# L,D-TPase catalytic domain-containing protein: substitutions in a three-helix minibinder

The target is the L,D-TPase catalytic domain-containing protein, from Bacteria: MSKLVNAFAWLIVVFSSAIYAEQNPISDMVVVEKSKRLLTVYAGYNPIASFKVALGRSPIGAKECAGDNKTPEGLFRVTEHKANSNYHRALRLSYPERIQSEFALAKGCEPGGDIMIHGLRNGLGWIGKFHSLMDWTRGCIALTNEEIEQIWALVPDGTKVEIRP

The starting binder is an 85-residue minibinder: NNENEDKMFEIAIKYLSDEELQKLAAEAKYALQNYDEMNGDGGDDFDGSEMTEEQKEAEKAAAAEEKKRFEAMYEKLVEEAKKRQ

Backbone model:
Amino acid sequence: MSKLVNAFAWLIVVFSSAIYAEQNPISDMVVVEKSKRLLTVYAGYNPIASFKVALGRSPIGAKECAGDNKTPEGLFRVTEHKANSNYHRALRLSYPERIQSEFALAKGCEPGGDIMIHGLRNGLGWIGKFHSLMDWTRGCIALTNEEIEQIWALVPDGTKVEIRP
Amino acid sequence: NNENEDKMFEIAIKYLSDEELQKLAAEAKYALQNYDEMNGDGGDDFDGSEMTEEQKEAEKAAAAEEKKRFEAMYEKLVEEAKKRQ
């Protein structure tokens, strides 16, 4: 009786662990820490690249409405690699998600869109790392042209992007 | 703040070679002279979505403010280049 119960309990634990692993899939992830102006690319739990970023011109607080010049906060994913950007190259993010759209509706505004991680405006690549001495976007997350090239290659469509305060 | 950013930029450009400085100043001049044309196809501000006229005006004002910062940076590049002559 006790040996069969212990074997059954062991099988339940193993089964639960497999379900647990499936609920927490291992994938590449991008984390943006707005307060640090830092974007980090992860492979599993290992940071494999980090870059200073510039944010929207009104960087405090999550984006709520189109035109507020704020960078969103929350969980998103890369939906598109855009090679024909006026900002060199871009990764489109899934902003707005349903929750942002519902929040904007409640406020009586449009949530906005076209939130991207991108390089520098064409012709301005010369600025290089100086670009991030201030936050200058309308809500996107900006890198140097060299840095967006690296992320563009490292980060496939569907990759999760967490934007933290 | 802007004053600290301006000081950091002024310091950093002093470490550029004469050739690097001239290249940067030329690229900055070209970009500023052609800013509106280079950015006239919408940039990343919208993809044909229904921005209101107020939102469009706000984006235009923000773009003009961004241009002013780049003009100030260009002036510092030119000033440094003149000091070396």

Every structure and every binding outcome below is computed by a model; none has been measured in an experiment.

## Positions along the three helices

Round 1 tests A12->S, on the binder's first helix. It is A12->S whose predicted consequences for binding are reported here: binding holds, at about the same level. The starting design is the baseline, and the model cannot place it reliably on the target, so there are no dependable contacts for A12. S12 fares no better in that respect. The change adds one small polar group, and with neither placement settled, the contacts cannot say what it does. The baseline stays as it was.

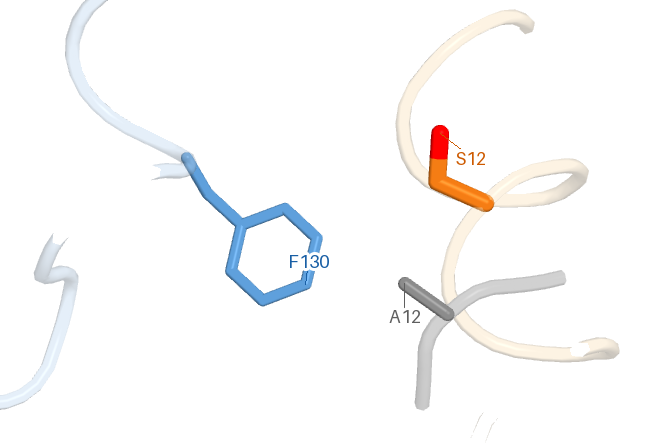
Close-up of A12->S with target residue F130; the old side chain is gray, the new one orange and the target's residue blue. Only one of the repeated predictions is pictured each time, with dashes for its possible hydrogen bonds; the text goes by what most predictions agree on, which may be fewer bonds.

Round 2 tests E59->Y, on the third helix. Under E59->Y, the predicted affinity of this binder does not move appreciably. The substitution trades a negatively charged side chain for a large aromatic one that can still form hydrogen bonds. That is a major change in chemistry, yet neither version is placed with confidence, and the contacts leave the flat result unexplained. E59 remains in the baseline.

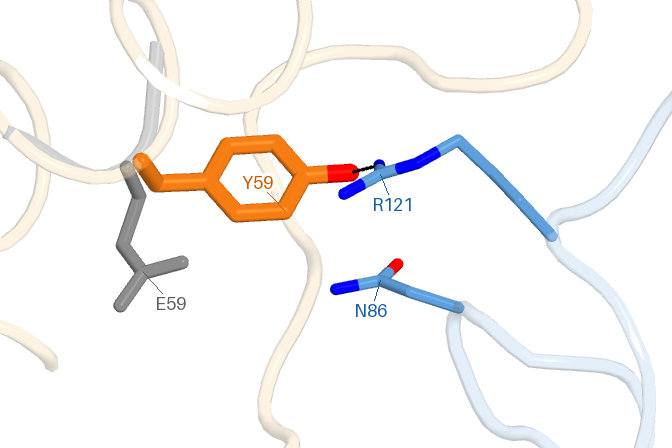
Close-up of E59->Y with target residues N86 and R121, the old binder laid onto the new pose.

Round 3 tests E5->M, near the start of the first helix. Relative to the baseline, E5->M is predicted to leave complex formation with the target more or less unaffected. Here the new side chain does have a modelled location: M5 rests against the target's L133 and M134. Methionine is flexible and nonpolar, so it is a natural partner for these two nonpolar residues. The contact brings no predicted gain, however, and because E5 has no dependable placement in the baseline, it is unclear whether the contact is new. The baseline keeps E5.

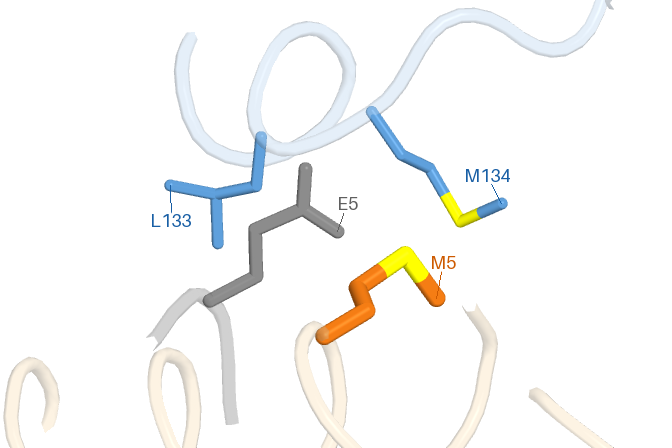
Close-up of E5->M with target residues L133 and M134.

Round 4 tests N39->R, at the far end of the second helix. It is N39->R whose consequences for binding are reported here: by prediction, binding holds at about the baseline level. A neutral, polar side chain becomes a long, positively charged one. No reliable contact is available for N39 or for R39, so the structures do not show whether the added charge meets anything on the target. N39 is retained.

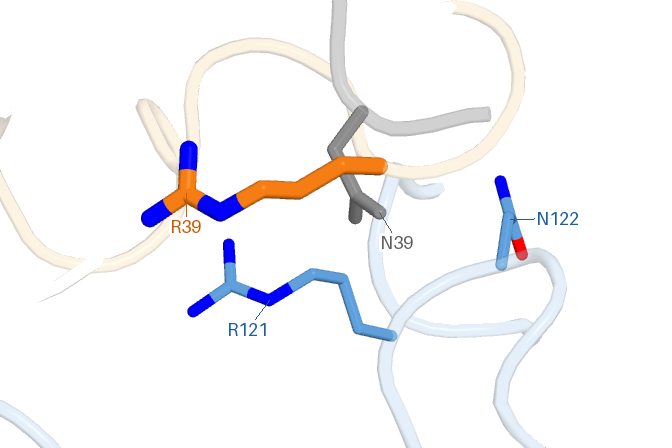
Close-up of N39->R with target residues R121 and N122, the old binder laid onto the new pose.

Round 5 tests E66->M, on the third helix. Under E66->M, the modelled affinity of this binder stays about where it is. The substitution removes a negative charge and puts a nonpolar chain of similar length in its place. Again the model settles on no trustworthy position before or after, and the result has no explanation in the contacts. The baseline does not change.

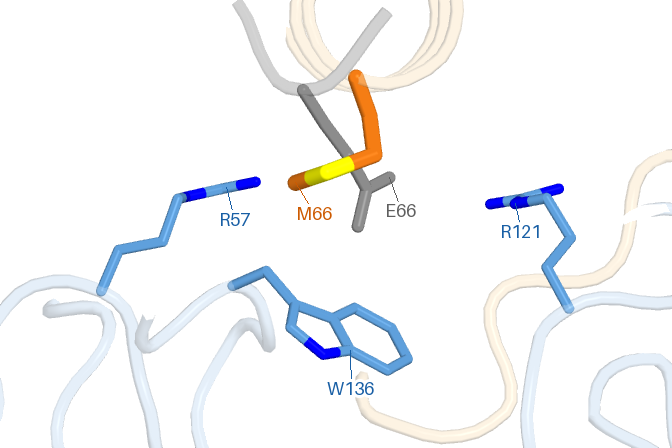
Close-up of E66->M with target residues R57, R121 and W136.

Round 6 returns to the first helix with E5->I. Relative to the baseline, E5->I is expected to leave complex formation with the target roughly unaffected. I5 reaches the same two target residues as M5 did, L133 and M134. Isoleucine is stiffer than methionine but just as nonpolar, so the match in polarity is again reasonable. Two different nonpolar side chains thus find the same patch, and neither shifts the prediction. E5 stays.

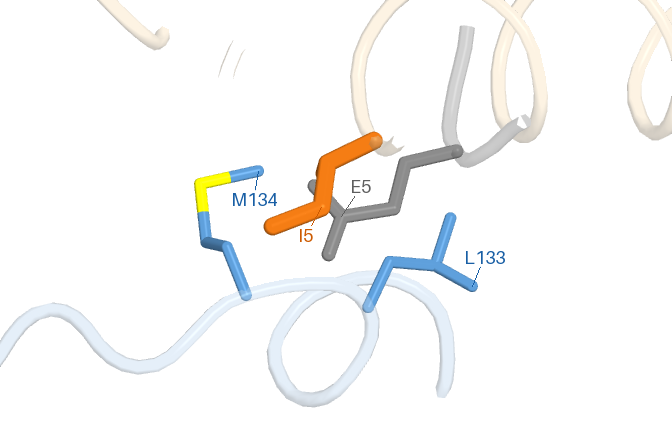
Close-up of E5->I with target residues L133 and M134.

## The second helix at A28 and E27

Round 7 tests A28->I, midway along the second helix. It is A28->I whose consequences for binding are reported here: binding is predicted to worsen. The substitution replaces a very small side chain with a bulky, branched one. Added bulk may be poorly tolerated here, but that is only an inference, since neither residue has a dependable placement against the target. The baseline keeps A28.

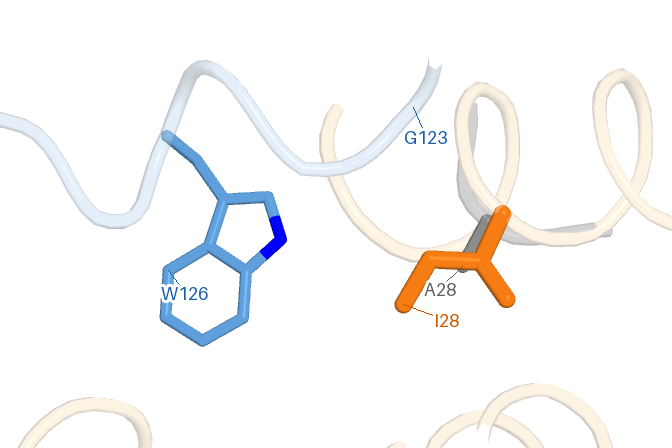
Close-up of A28->I with target residues G123 and W126, the old binder laid onto the new pose.

Round 8 tests the neighboring position with E27->V. Under E27->V, the predicted affinity of this binder moves downward. A charged side chain gives way to a shorter, nonpolar, branched one. One possible reason is that a position suited to a charged, water-loving residue gains nothing from a greasy one, though no reliable contact is available to test the idea. E27 is retained.

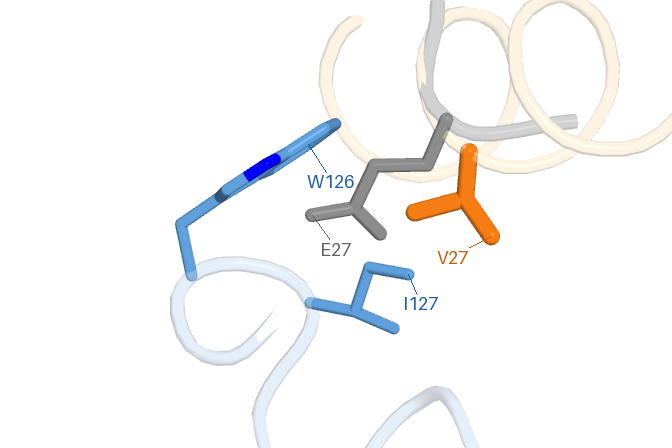
Close-up of E27->V with target residues W126 and I127, the old binder laid onto the new pose.

## The acidic loop between the second and third helices

Round 9 tests D41->E. Relative to the baseline, D41->E is predicted to leave complex formation with the target about as it was. Glutamate keeps the negative charge of aspartate and lengthens the side chain by one carbon. So conservative a change could plausibly have little effect, but neither residue is placed confidently. D41 stays.

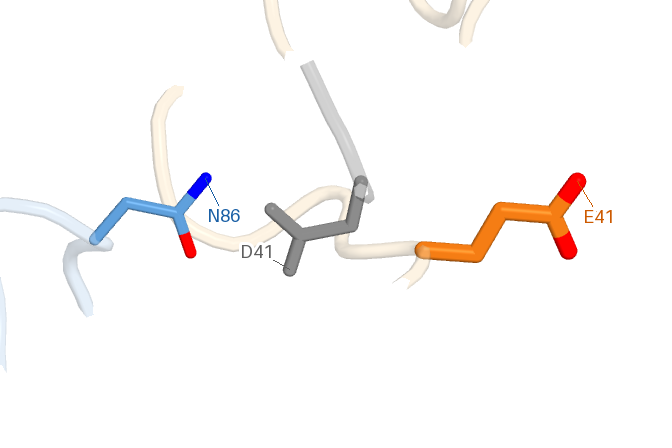
Close-up of D41->E with target residue N86.

Round 10 makes the same kind of change a few residues on, with D45->E. It is D45->E whose consequences for binding are reported here: in the model's estimate, binding holds at roughly the same level. Charge is again preserved and length increased, and again there is no trustworthy contact on either side of the comparison. The baseline keeps D45.

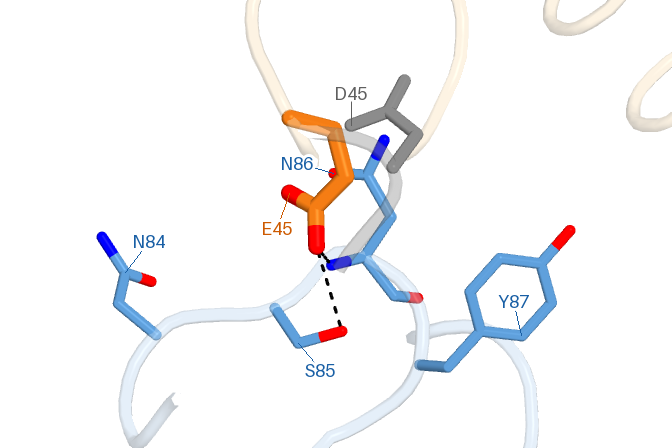
Close-up of D45->E with target residues N84, S85, N86 and Y87, the old binder laid onto the new pose.

Round 11 tests G43->A. Under G43->A, the computed affinity of this binder does not move to any clear degree. Alanine adds a single methyl group and makes the loop's backbone somewhat less flexible. Neither version has a dependable contact with the target, so the structures offer no further explanation. G43 remains.

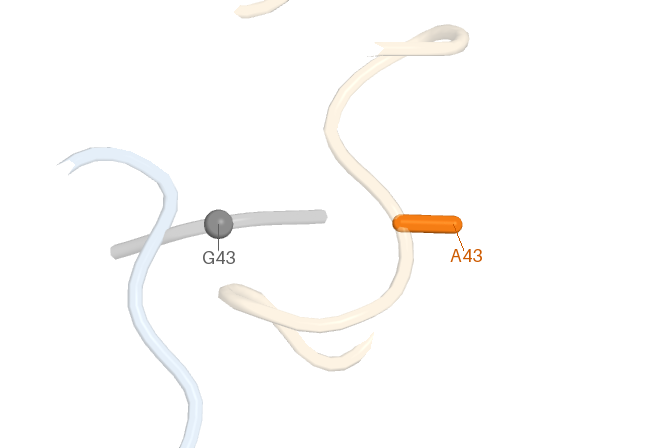
Close-up of G43->A, with no target residue close enough to be drawn.

## The second helix at A31

Round 12 tests A31->G. Relative to the baseline, A31->G is predicted to favor complex formation with the target, and by a large margin. A31 has no reliable placement beforehand; G31 sits in a confident one, lightly touching the target's G123 and W126. Glycine has no side chain beyond a hydrogen, so the likeliest reading is that removing the methyl group lets the helix sit close to the target here. The contact itself is slight and cannot account for so large a change alone. A31->G is carried forward, and the baseline now contains G31.

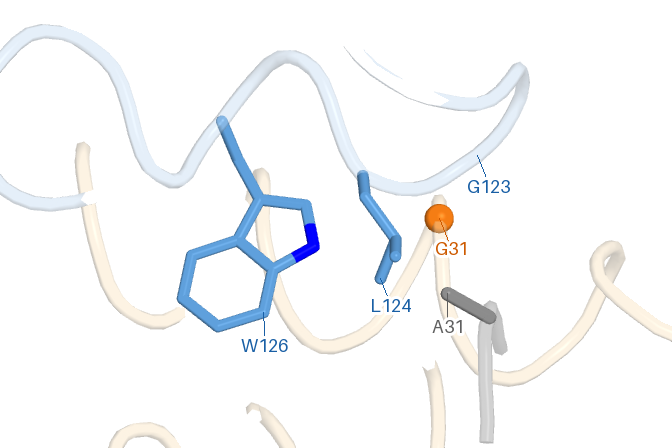
Close-up of A31->G with target residues G123, L124 and W126.

## The third helix at A58 and F70

Round 13 tests A58->Y, near the start of the third helix. It is A58->Y whose consequences for binding are reported here: binding is predicted to worsen greatly. A58 only grazes the target's R138, while Y58 lies firmly against it. Elsewhere, Y35 gains a hydrogen bond with R121 but leaves G123, R69 gains one to the backbone of H131, and F70 reaches W126. Meanwhile D45 loses its salt bridge with K82, and A62 loses its contact with R138. The bulky ring may crowd A62 away from that arginine, but this only partly explains so large a drop. The baseline keeps A58.

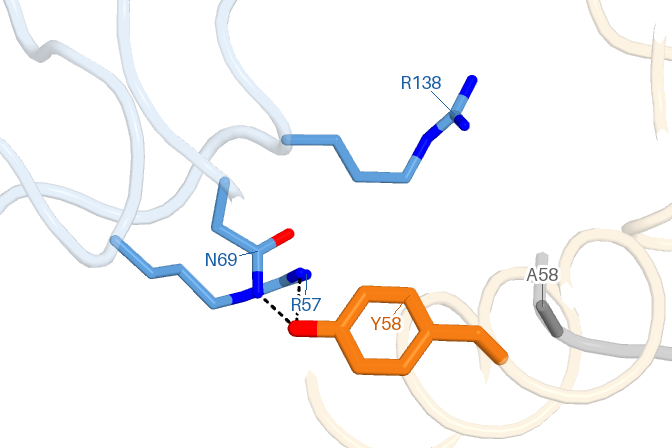
Close-up of A58->Y with target residues R57, N69 and R138, the old binder laid onto the new pose.

Round 14 tests F70->A, further along the same helix. Under F70->A, the predicted affinity of this binder moves upward, by a clear step. F70 covers L124, I127, M134 and W136 on the target; A70 keeps L124, adds W126 and gives up the other three. The binder's Y35 also leaves G123, and L77 leaves W126. D45 exchanges its salt bridge with K82 for hydrogen bonds to S85 and to the backbone of N86. A smaller side chain may let the surrounding contacts settle more favorably, which would outweigh the lost aromatic surface. F70->A is carried forward, so the baseline now has both G31 and A70.

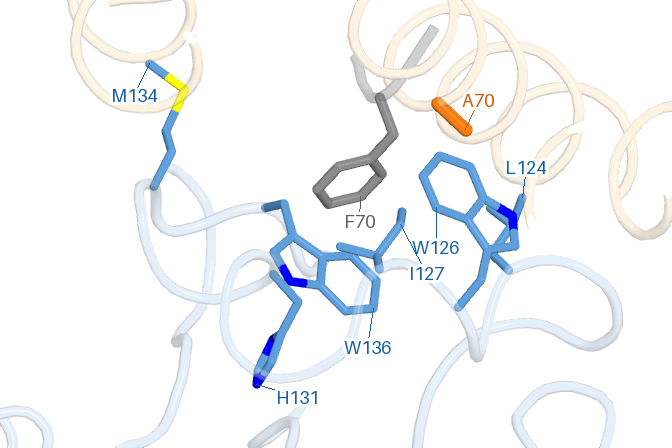
Close-up of F70->A with target residues L124, W126, I127, H131, M134 and W136.

## The second helix at A28, on the updated baseline

Round 15 repeats A28->I, now alongside G31 and A70. Relative to the baseline, A28->I is predicted to disfavor complex formation with the target, strongly. Both A28 and I28 touch W126, and R69 even gains a hydrogen bond to the backbone of F130 and a contact with M134. No listed contact is lost, so the contacts do not explain the drop. Strain from fitting a bulkier side chain beside W126 is a possible cause. The baseline keeps A28.

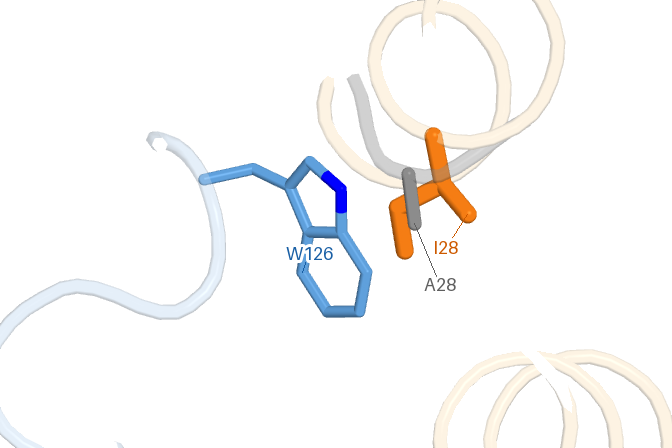
Close-up of A28->I with target residue W126.

## The final design and what this target wants

The best design by prediction carries A31->G and F70->A, and is computed to bind far better than the starting design: NNENEDKMFEIAIKYLSDEELQKLAAEAKYGLQNYDEMNGDGGDDFDGSEMTEEQKEAEKAAAAEEKKRAEAMYEKLVEEAKKRQ

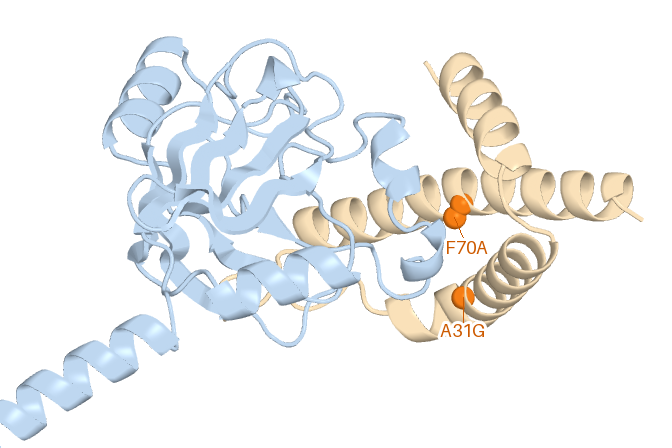
The whole final complex, with the target in pale blue, the binder in pale orange and the side chains that differ from the start as orange spheres.

The predictions favor small residues where the second and third helices meet the target's W126 and L124. Glycine at 31 and alanine at 70 each improve the modelled result alone, while isoleucine at 28 lowers it on both baselines tried. Alanine also outperforms tyrosine at 58, near R138. Extra contact at these positions is no guarantee of a gain.

The target's arginines call for negative charge. In the final model, E59 pairs with R121 and R138, E65 with R57, and E66 with R121. In the loop, D45 hydrogen-bonds to S85 and the backbone of N86, and N39 bonds to the backbone of N122. Substitutions at 39, 45, 59 and 66 made little predicted difference, but they were tried only on the starting design, before any placement was reliable, so their importance remains open.

On the first helix, M8 and F9 offer nonpolar surface to L133, and F9 also meets F130. E5 already touches L133 and M134 in the final model, and swapping it for methionine or isoleucine brought no predicted benefit. The main things to avoid are bulk at 28 and 58 and, on the evidence of one round, valine at 27.